The target was a UPF0033 domain-containing protein from Alphaproteobacteria.

Target sequence: MVVDAEGLVCPWPVLKARKALNTLAAGAVIEVIATDPASYIDIPAFCDTGGHVLLDQRRDGPRFVYRVRKGAGD

Starting minibinder: SNSDAMMAADIEEVKPMVKEEKGDIRRMMKKFLKNMLKLMKAAGAKVEVEIEEDEDEEKVDDKEIEKLISALPKKQQKNYKAFFDLLKQ

The predicted pose of the binder on its target:
Amino acid sequence: MVVDAEGLVCPWPVLKARKALNTLAAGAVIEVIATDPASYIDIPAFCDTGGHVLLDQRRDGPRFVYRVRKGAGD
Amino acid sequence: SNSDAMMAADIEEVKPMVKEEKGDIRRMMKKFLKNMLKLMKAAGAKVEVEIEEDEDEEKVDDKEIEKLISALPKKQQKNYKAFFDLLKQ
Repeated sequence: MVVDAEGLVCPWPVLKARKALNTLAAGAVIEVIATDPASYIDIPAFCDTGGHVLLDQRRDGPRFVYRVRKGAGD
Repeated sequence: SNSDAMMAADIEEVKPMVKEEKGDIRRMMKKFLKNMLKLMKAAGAKVEVEIEEDEDEEKVDDKEIEKLISALPKKQQKNYKAFFDLLKQ
């Protein structure tokens, strides 16, 4: 599942990612695409507070790409 | 402008979740703000707001959130204030 958050300013990329994860079972993986550099701080913090695993965090040109595995924290 | 119109659609998408999980999302926002301010302070920025490391209580006070928002750069204040206004509904 890919979460498109291009052009959104923080914290909105995190809110979209949270909504996507809410629709999925524990262990599912999403990919989040954002362009706001503040997401580099907010996405890892979201994973820590929500009990999710940040599998990958990379820059792809103008985009930041995150892969997040849903934890059992629900 | 155009980004405002796109943001409106994204807001409507997440709005039911924000309403349903208001307490958890307020706690998440407080943590984001504290983490941002800690990094700014470590990088040498002047942070006038007291940042507490103790998380024994899970209650989130609106005045505390507004105080943390006010310590951010003005660009970030605008973004977090719009989000905070949504949570107050």

All the structures and outcomes here were predicted by computer, and none was measured in the lab.

## Step 1: E21D

We began in a binder loop, where E21D shortened a glutamate that formed a salt bridge with the target's Arg18 and a hydrogen bond with its Asn22. The modelled interface deteriorated, and the binder could no longer be placed reliably. Aspartate kept the charge, so the likely problem was reach.

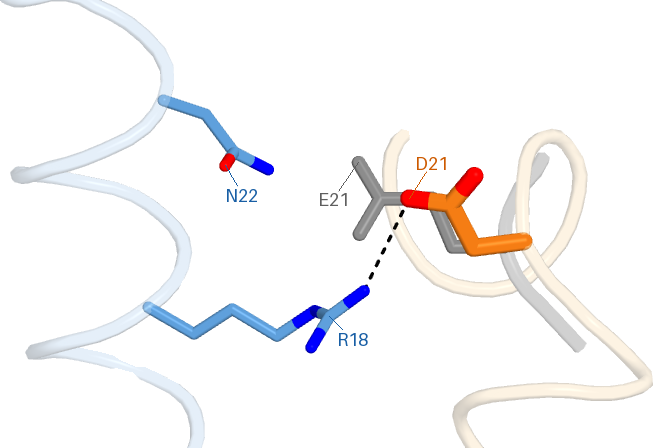
E21D beside target Arg18 and Asn22, with the old side chain in gray, the new one in orange and target residues in blue. These views use one predicted model apiece and draw its polar contacts as dashes; some don't hold up in repeat predictions, and the text doesn't count them.

## Step 2: L39V

On the binder's second helix, L39V trimmed a leucine that rested against target Ile41. The swap was predicted to be neutral, and we kept the starting design. Valine made no lasting contact, which suggested that the leucine had contributed little.

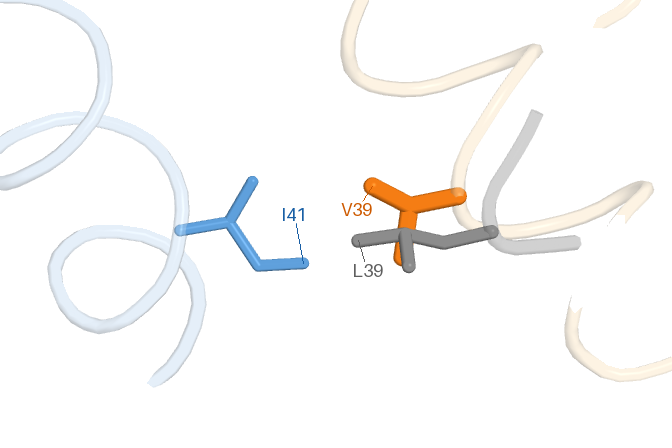
L39V with target Ile41.

## Step 3: D24E

D24E lengthened an aspartate that only grazed target Arg18. This variant scored level with the start and was set aside. The glutamate did lie against Arg18 and form a salt bridge, but binder Glu21 already paired with that arginine, so perhaps a second partner added little.

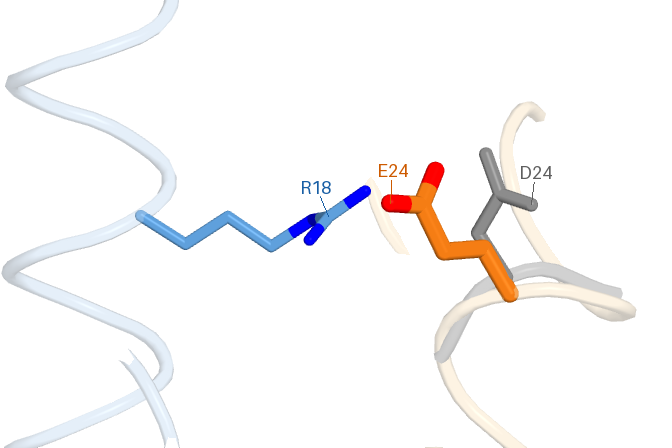
D24E with target Arg18.

## Step 4: D10R

Over on the first helix, D10R reversed the charge of an aspartate that touched target Leu8 and formed a salt bridge with Lys16. The swap was predicted to weaken binding, and no dependable pose emerged. A long, positive side chain was plausibly a poor neighbour for that lysine.

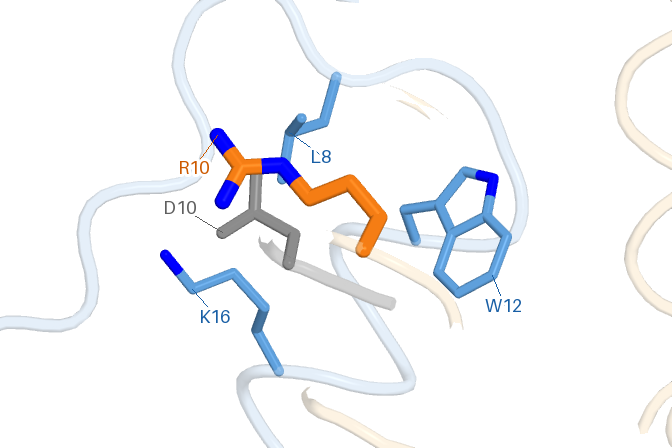
D10R with target Leu8, Trp12 and Lys16.

## Step 5: E13W+F32N+F83M

Next came three swaps together, E13W+F32N+F83M. Binder Glu13 had paired with target Lys19, Phe32 had touched target Val14, Asp42, Ala45 and Phe46, and Phe83 had covered target Pro11 and Leu15. Predicted binding stayed about the same, so the start remained the current lead.

Trp13 lay along target Lys16 and Lys19, with a backbone hydrogen bond to the latter, while Met83 kept its predecessor's partners. Asn32 traded the ring's contacts for a hydrogen bond to target Thr49, and binder Asn35 reached Ala45. Gains and losses may have cancelled.

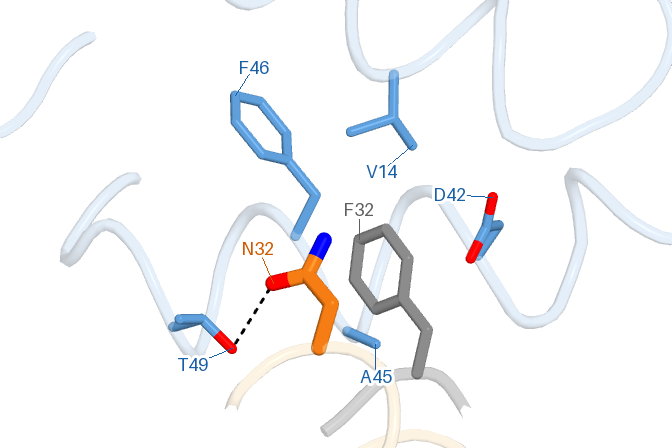
F32N with target Val14, Asp42, Ala45, Phe46 and Thr49.

## Step 6: V14E

V14E changed the binder's own Val14, which nestled among target Trp12, Leu15, Lys16 and Lys19. The variant scored below the current lead and had no convincing bound arrangement. You might have expected the lysines to welcome an acid, but burying a charge beside tryptophan and leucine probably cost more.

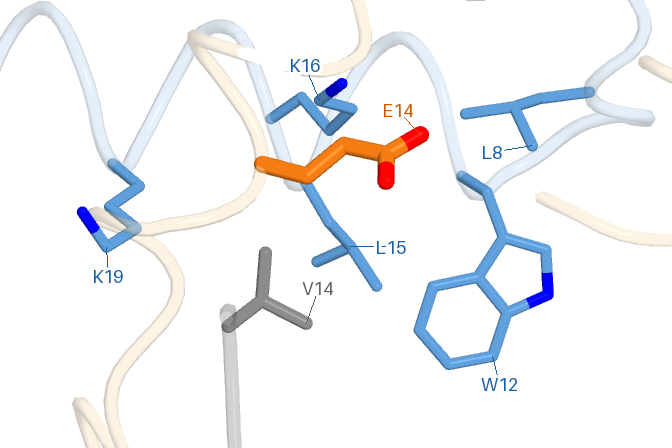
V14E overlaid on the earlier pose, with target Leu8, Trp12, Leu15, Lys16 and Lys19.

## Step 7: M7L+E21S+K31N

M7L+E21S+K31N replaced a methionine on target Trp12, the glutamate holding Arg18 and Asn22, and a lysine against Thr49. This design was predicted to bind more weakly, and its placement became uncertain. Step 1 made the loss of binder Glu21 the natural suspect, although the three effects could not be separated.

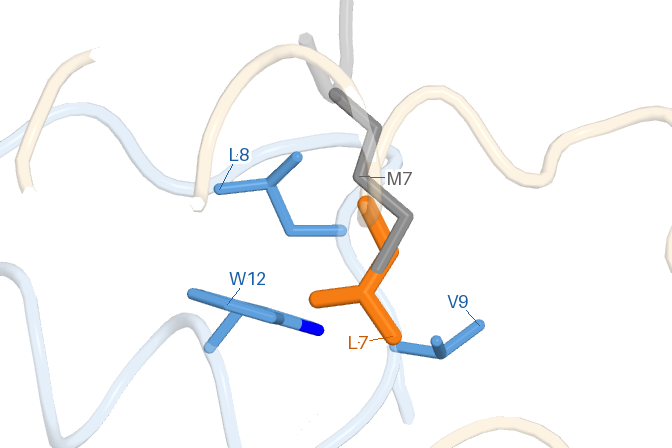
M7L overlaid on the earlier pose, with target Leu8, Val9 and Trp12.

## Step 8: M7E+E13D+A43G

M7E+E13D+A43G altered that same methionine, the glutamate paired with target Lys19, and an alanine with no regular target partner. The set was predicted to be neutral and was not kept. Binder Glu7 only brushed target Leu8, Asp13 held the salt bridge to Lys19 and added a backbone hydrogen bond, and binder Val18 reached Leu15. Met7 therefore looked dispensable, at least in this company.

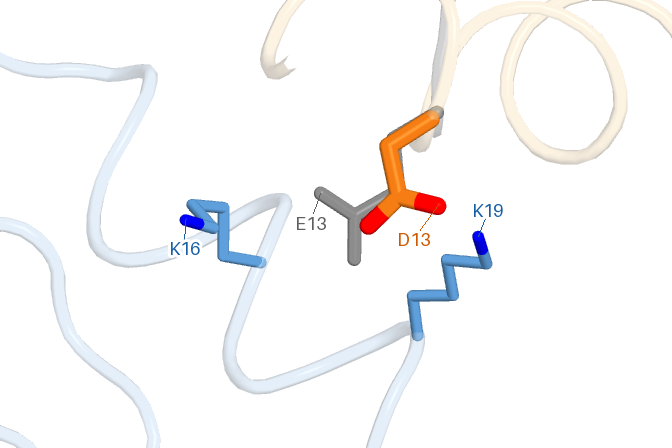
E13D with target Lys16 and Lys19.

## Step 9: E21H

Back in the loop, E21H offered target Arg18 and Asn22 a histidine in place of their glutamate partner. It was predicted to be deleterious, leaving no trustworthy pose. If aspartate had lacked the reach, histidine lacked the negative charge, and this position seemed to need both.

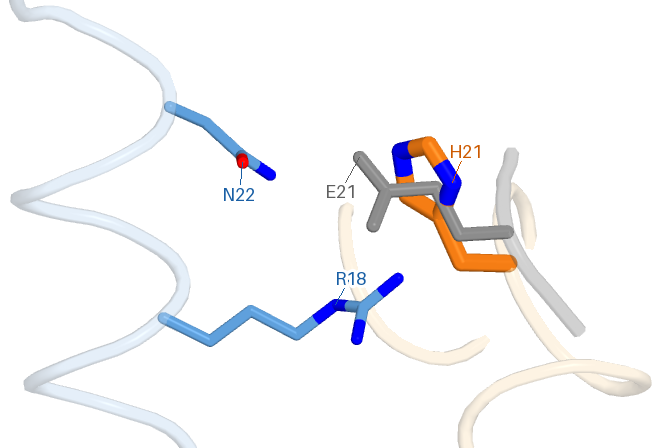
E21H with target Arg18 and Asn22.

## Step 10: M17W+M36E+F83L

M17W+M36E+F83L involved three binder helices. Met17 had lain across target Leu15, Arg18 and Lys19, Met36 against Ile41, and Phe83 over Pro11 and Leu15. The modelled interface deteriorated, and the pose was too uncertain to read contacts from. A bulky tryptophan or a charge beside Ile41 could have been responsible, but no swap was isolated.

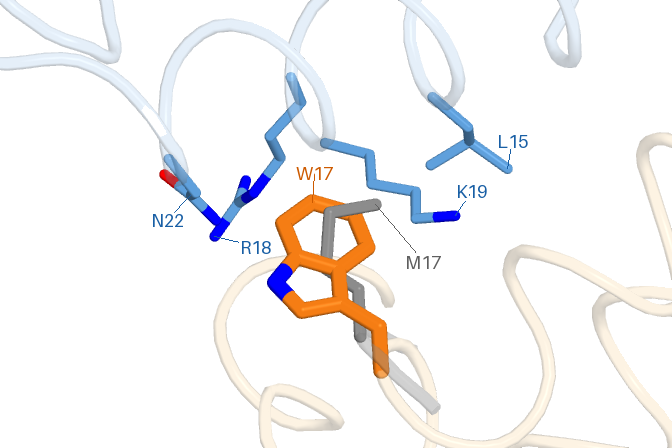
M17W with target Leu15, Arg18, Lys19 and Asn22.

## Step 11: L39R

L39R put a long, positive side chain where leucine had touched target Ile41. This variant was predicted to bind more tightly, and it became the current lead.

Arg39 stretched along target Pro44 and Ala45 to form a salt bridge with Asp48. Binder Asn35 picked up Ala45 and Thr49, and Met28 shifted from target Val14 to Arg18, while the first helix lost some packing against the lysines. The arginine probably helped by reaching an acid that neither leucine nor valine could pair with.

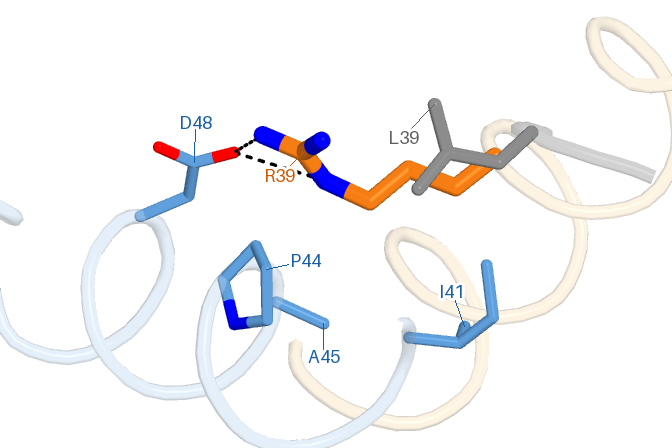
L39R, with the old binder overlaid on the new pose, beside target Ile41, Pro44, Ala45 and Asp48.

## Step 12: N79V

With Arg39 in place, N79V replaced a fourth-helix asparagine that touched target Val9. The result scored below the current lead. Valine still touched Val9, and elsewhere the binder gained salt bridges to Lys16 and Arg18 while losing some packing on Leu8, Arg18 and Ala45. These mixed changes offered no clear explanation.

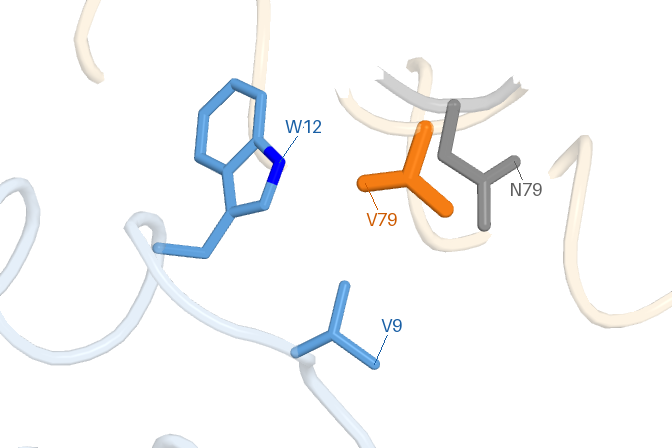
N79V, with the old binder overlaid on the new pose, beside target Val9 and Trp12.

## Step 13: D10E

D10E added one carbon to the aspartate that touched target Leu8 and paired with Lys16. The swap was predicted to weaken binding. Glutamate lay against both residues but lost the salt bridge, and binder Val14 also slipped off Lys16. The extra length may have carried the charge past its partner and disturbed nearby packing.

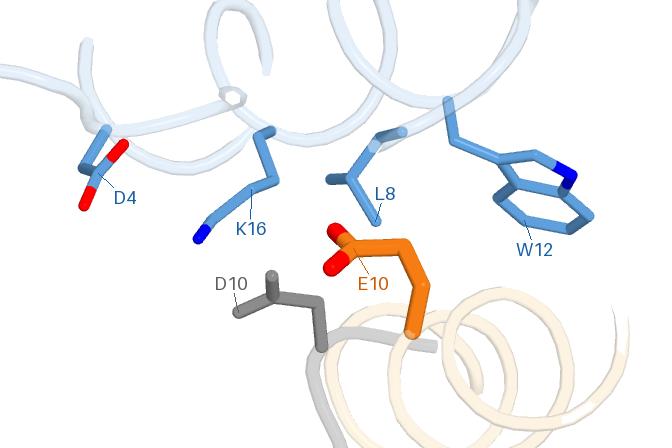
D10E with target Asp4, Leu8, Trp12 and Lys16.

## Step 14: F32M

F32M exchanged a rigid ring for a flexible chain. In the current lead, that ring touched target Val14, Asp42, Ala45, Phe46 and Thr49. The modelled interface improved, so we carried F32M forward with L39R.

Met32 retained Val14, Ala45 and Phe46 as partners. Binder Ile25 now reached target Leu15, and Met29 reached Pro11 and Leu15, although some contacts with Ile41, Ala45 and Thr49 disappeared. The slimmer side chain may have let the second helix settle toward that hydrophobic patch.

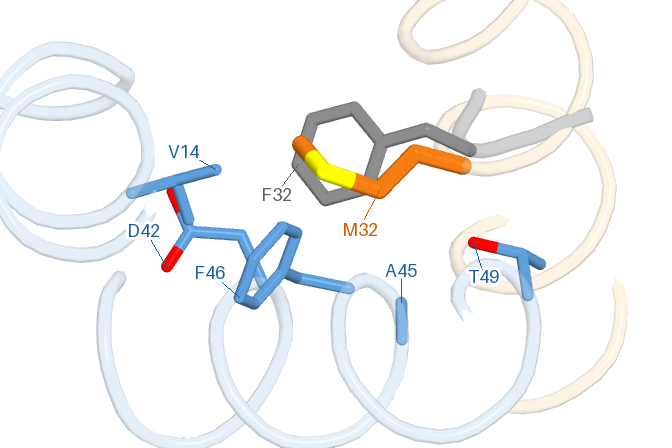
F32M with target Val14, Asp42, Ala45, Phe46 and Thr49.

## Step 15: I11F+V14Y+Q76M

I11F+V14Y+Q76M changed an isoleucine on target Trp12, the valine among Trp12, Leu15 and Lys16, and a glutamine on Ala38. Together, the swaps were predicted to be deleterious.

Phe11 and Met76 kept the old partners, but Tyr14 left target Leu15 for Lys19. Binder Asp10 also lost its salt bridge, and Met17 its contact with Arg18. Two new rings could have crowded the first helix, though no single swap could be blamed.

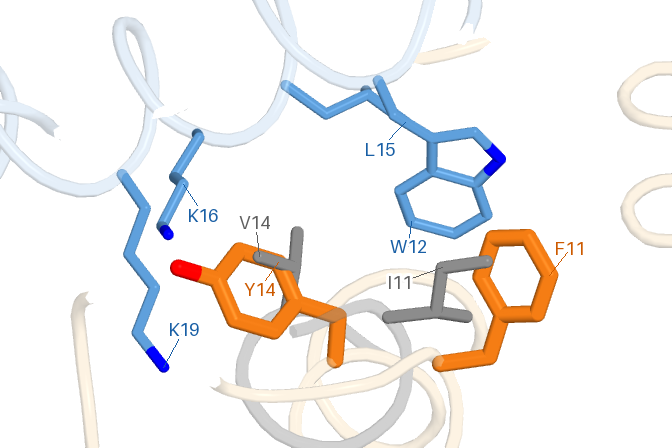
V14Y and I11F with target Trp12, Leu15, Lys16 and Lys19.

## Step 16: I25R

I25R introduced arginine where isoleucine sat against target Leu15 and Arg18. It scored far below the current lead, with no reliable bound structure. The swap likely carried a double penalty, removing hydrophobic cover from Leu15 and bringing a positive charge up to Arg18.

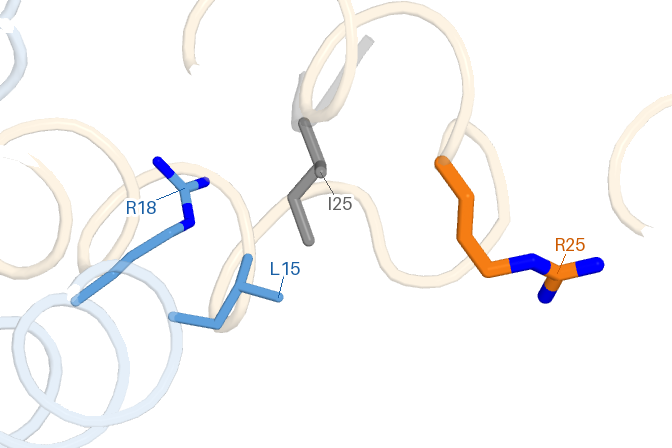
I25R overlaid on the earlier pose, with target Leu15 and Arg18.

## Step 17: D10V

D10V removed the acid that touched target Leu8 and paired with Lys16. Predicted binding was essentially unchanged, and the current lead stood.

Val10 nestled against Leu8, Trp12 and Lys16. Its first-helix neighbours gained contacts, while binder Ile25 and Met29 lost those acquired in step 14. Hydrophobic packing apparently made up for the salt bridge. Set beside arginine and glutamate, valine suggested that a short side chain mattered more here than a negative charge.

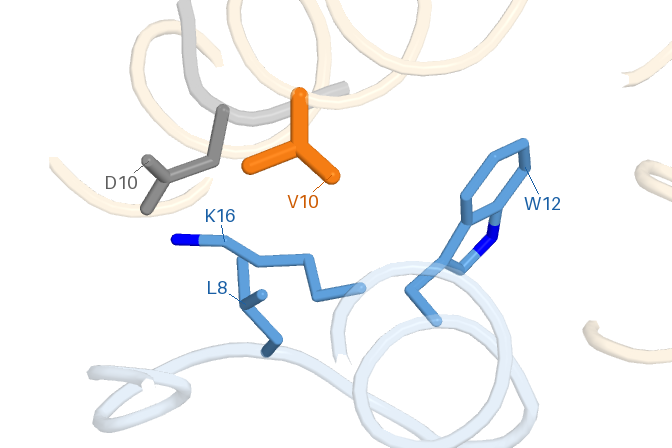
D10V with target Leu8, Trp12 and Lys16.

## Step 18: D10V+Q76Y+F83L

D10V+Q76Y+F83L again replaced the aspartate at target Leu8 and Lys16, along with the glutamine on Ala38 and the phenylalanine over Pro11, Trp12 and Leu15. The combination was predicted to strengthen binding and became the current lead.

Tyr76 spread across target Val9, Cys10, Asp36 and Ala38, and formed a hydrogen bond with Asp36. Leu83 kept the phenylalanine's partners, Val10 sat as in step 17, and binder Met6 gained Gly7 and Leu8. Since D10V alone had been neutral, the tyrosine was a plausible source of the gain, but Leu83 or cooperation among the swaps could also have explained it.

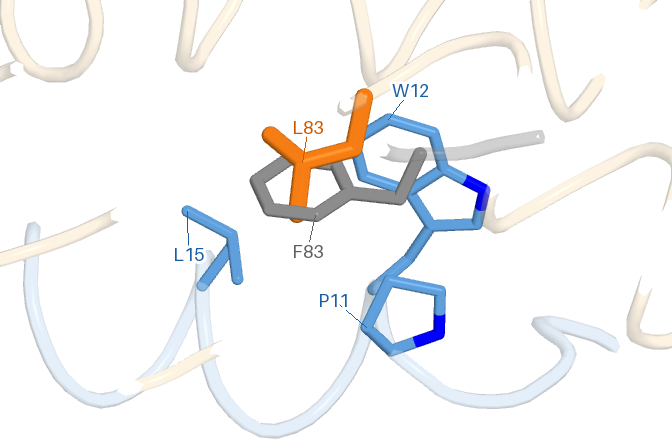
F83L with target Pro11, Trp12 and Leu15.

## What the predictions favored

That design, carrying D10V+F32M+L39R+Q76Y+F83L, was the best overall. It scored far above the start, and its interface was modelled with confidence.

Final sequence: SNSDAMMAAVIEEVKPMVKEEKGDIRRMMKKMLKNMLKRMKAAGAKVEVEIEEDEDEEKVDDKEIEKLISALPKKYQKNYKALFDLLKQ

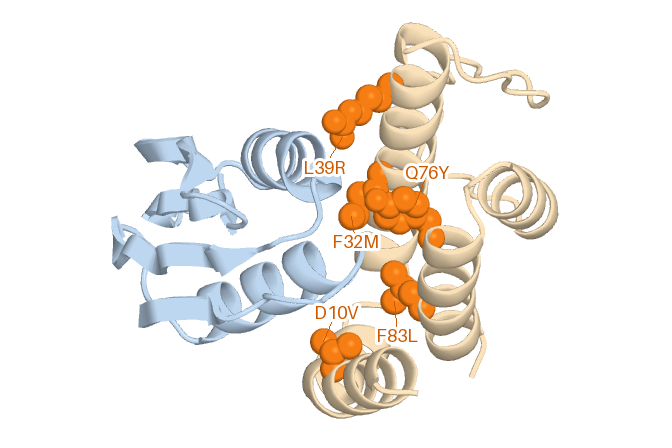
The whole final complex, with the target in pale blue, the binder in pale orange and side chains that differ from the start as orange spheres.

So what did this target want from a binder? The predictions favored moderately sized hydrophobic side chains over its Pro11, Trp12, Val14 and Leu15. The binder supplied Val10, Ile11, Val14 and Met17 from the first helix, Ile25, Met28 and Met32 from the second, and Leu83 from the fourth. At position 32, flexible methionine was preferred to phenylalanine.

Around that patch, they favored polar groups with enough reach. The clearest case was binder Glu21, facing target Arg18 and Asn22, since every variant that replaced it scored lower. Tyrosine at binder position 76, reaching target Asp36, belonged to the best combination but was never tried alone. Arginine was favored at position 39, though in the final model it touched only target Ile41, so its earlier salt bridge may not have been essential.

As for what to avoid, the predictions argued against burying a charge at binder position 14 or 25, against long, charged side chains at 10, and against valine at 79. More tentatively, because those swaps came in groups, they disfavored large aromatic rings at positions 11, 14 and 17, where the binder's first helix already lay close against the target.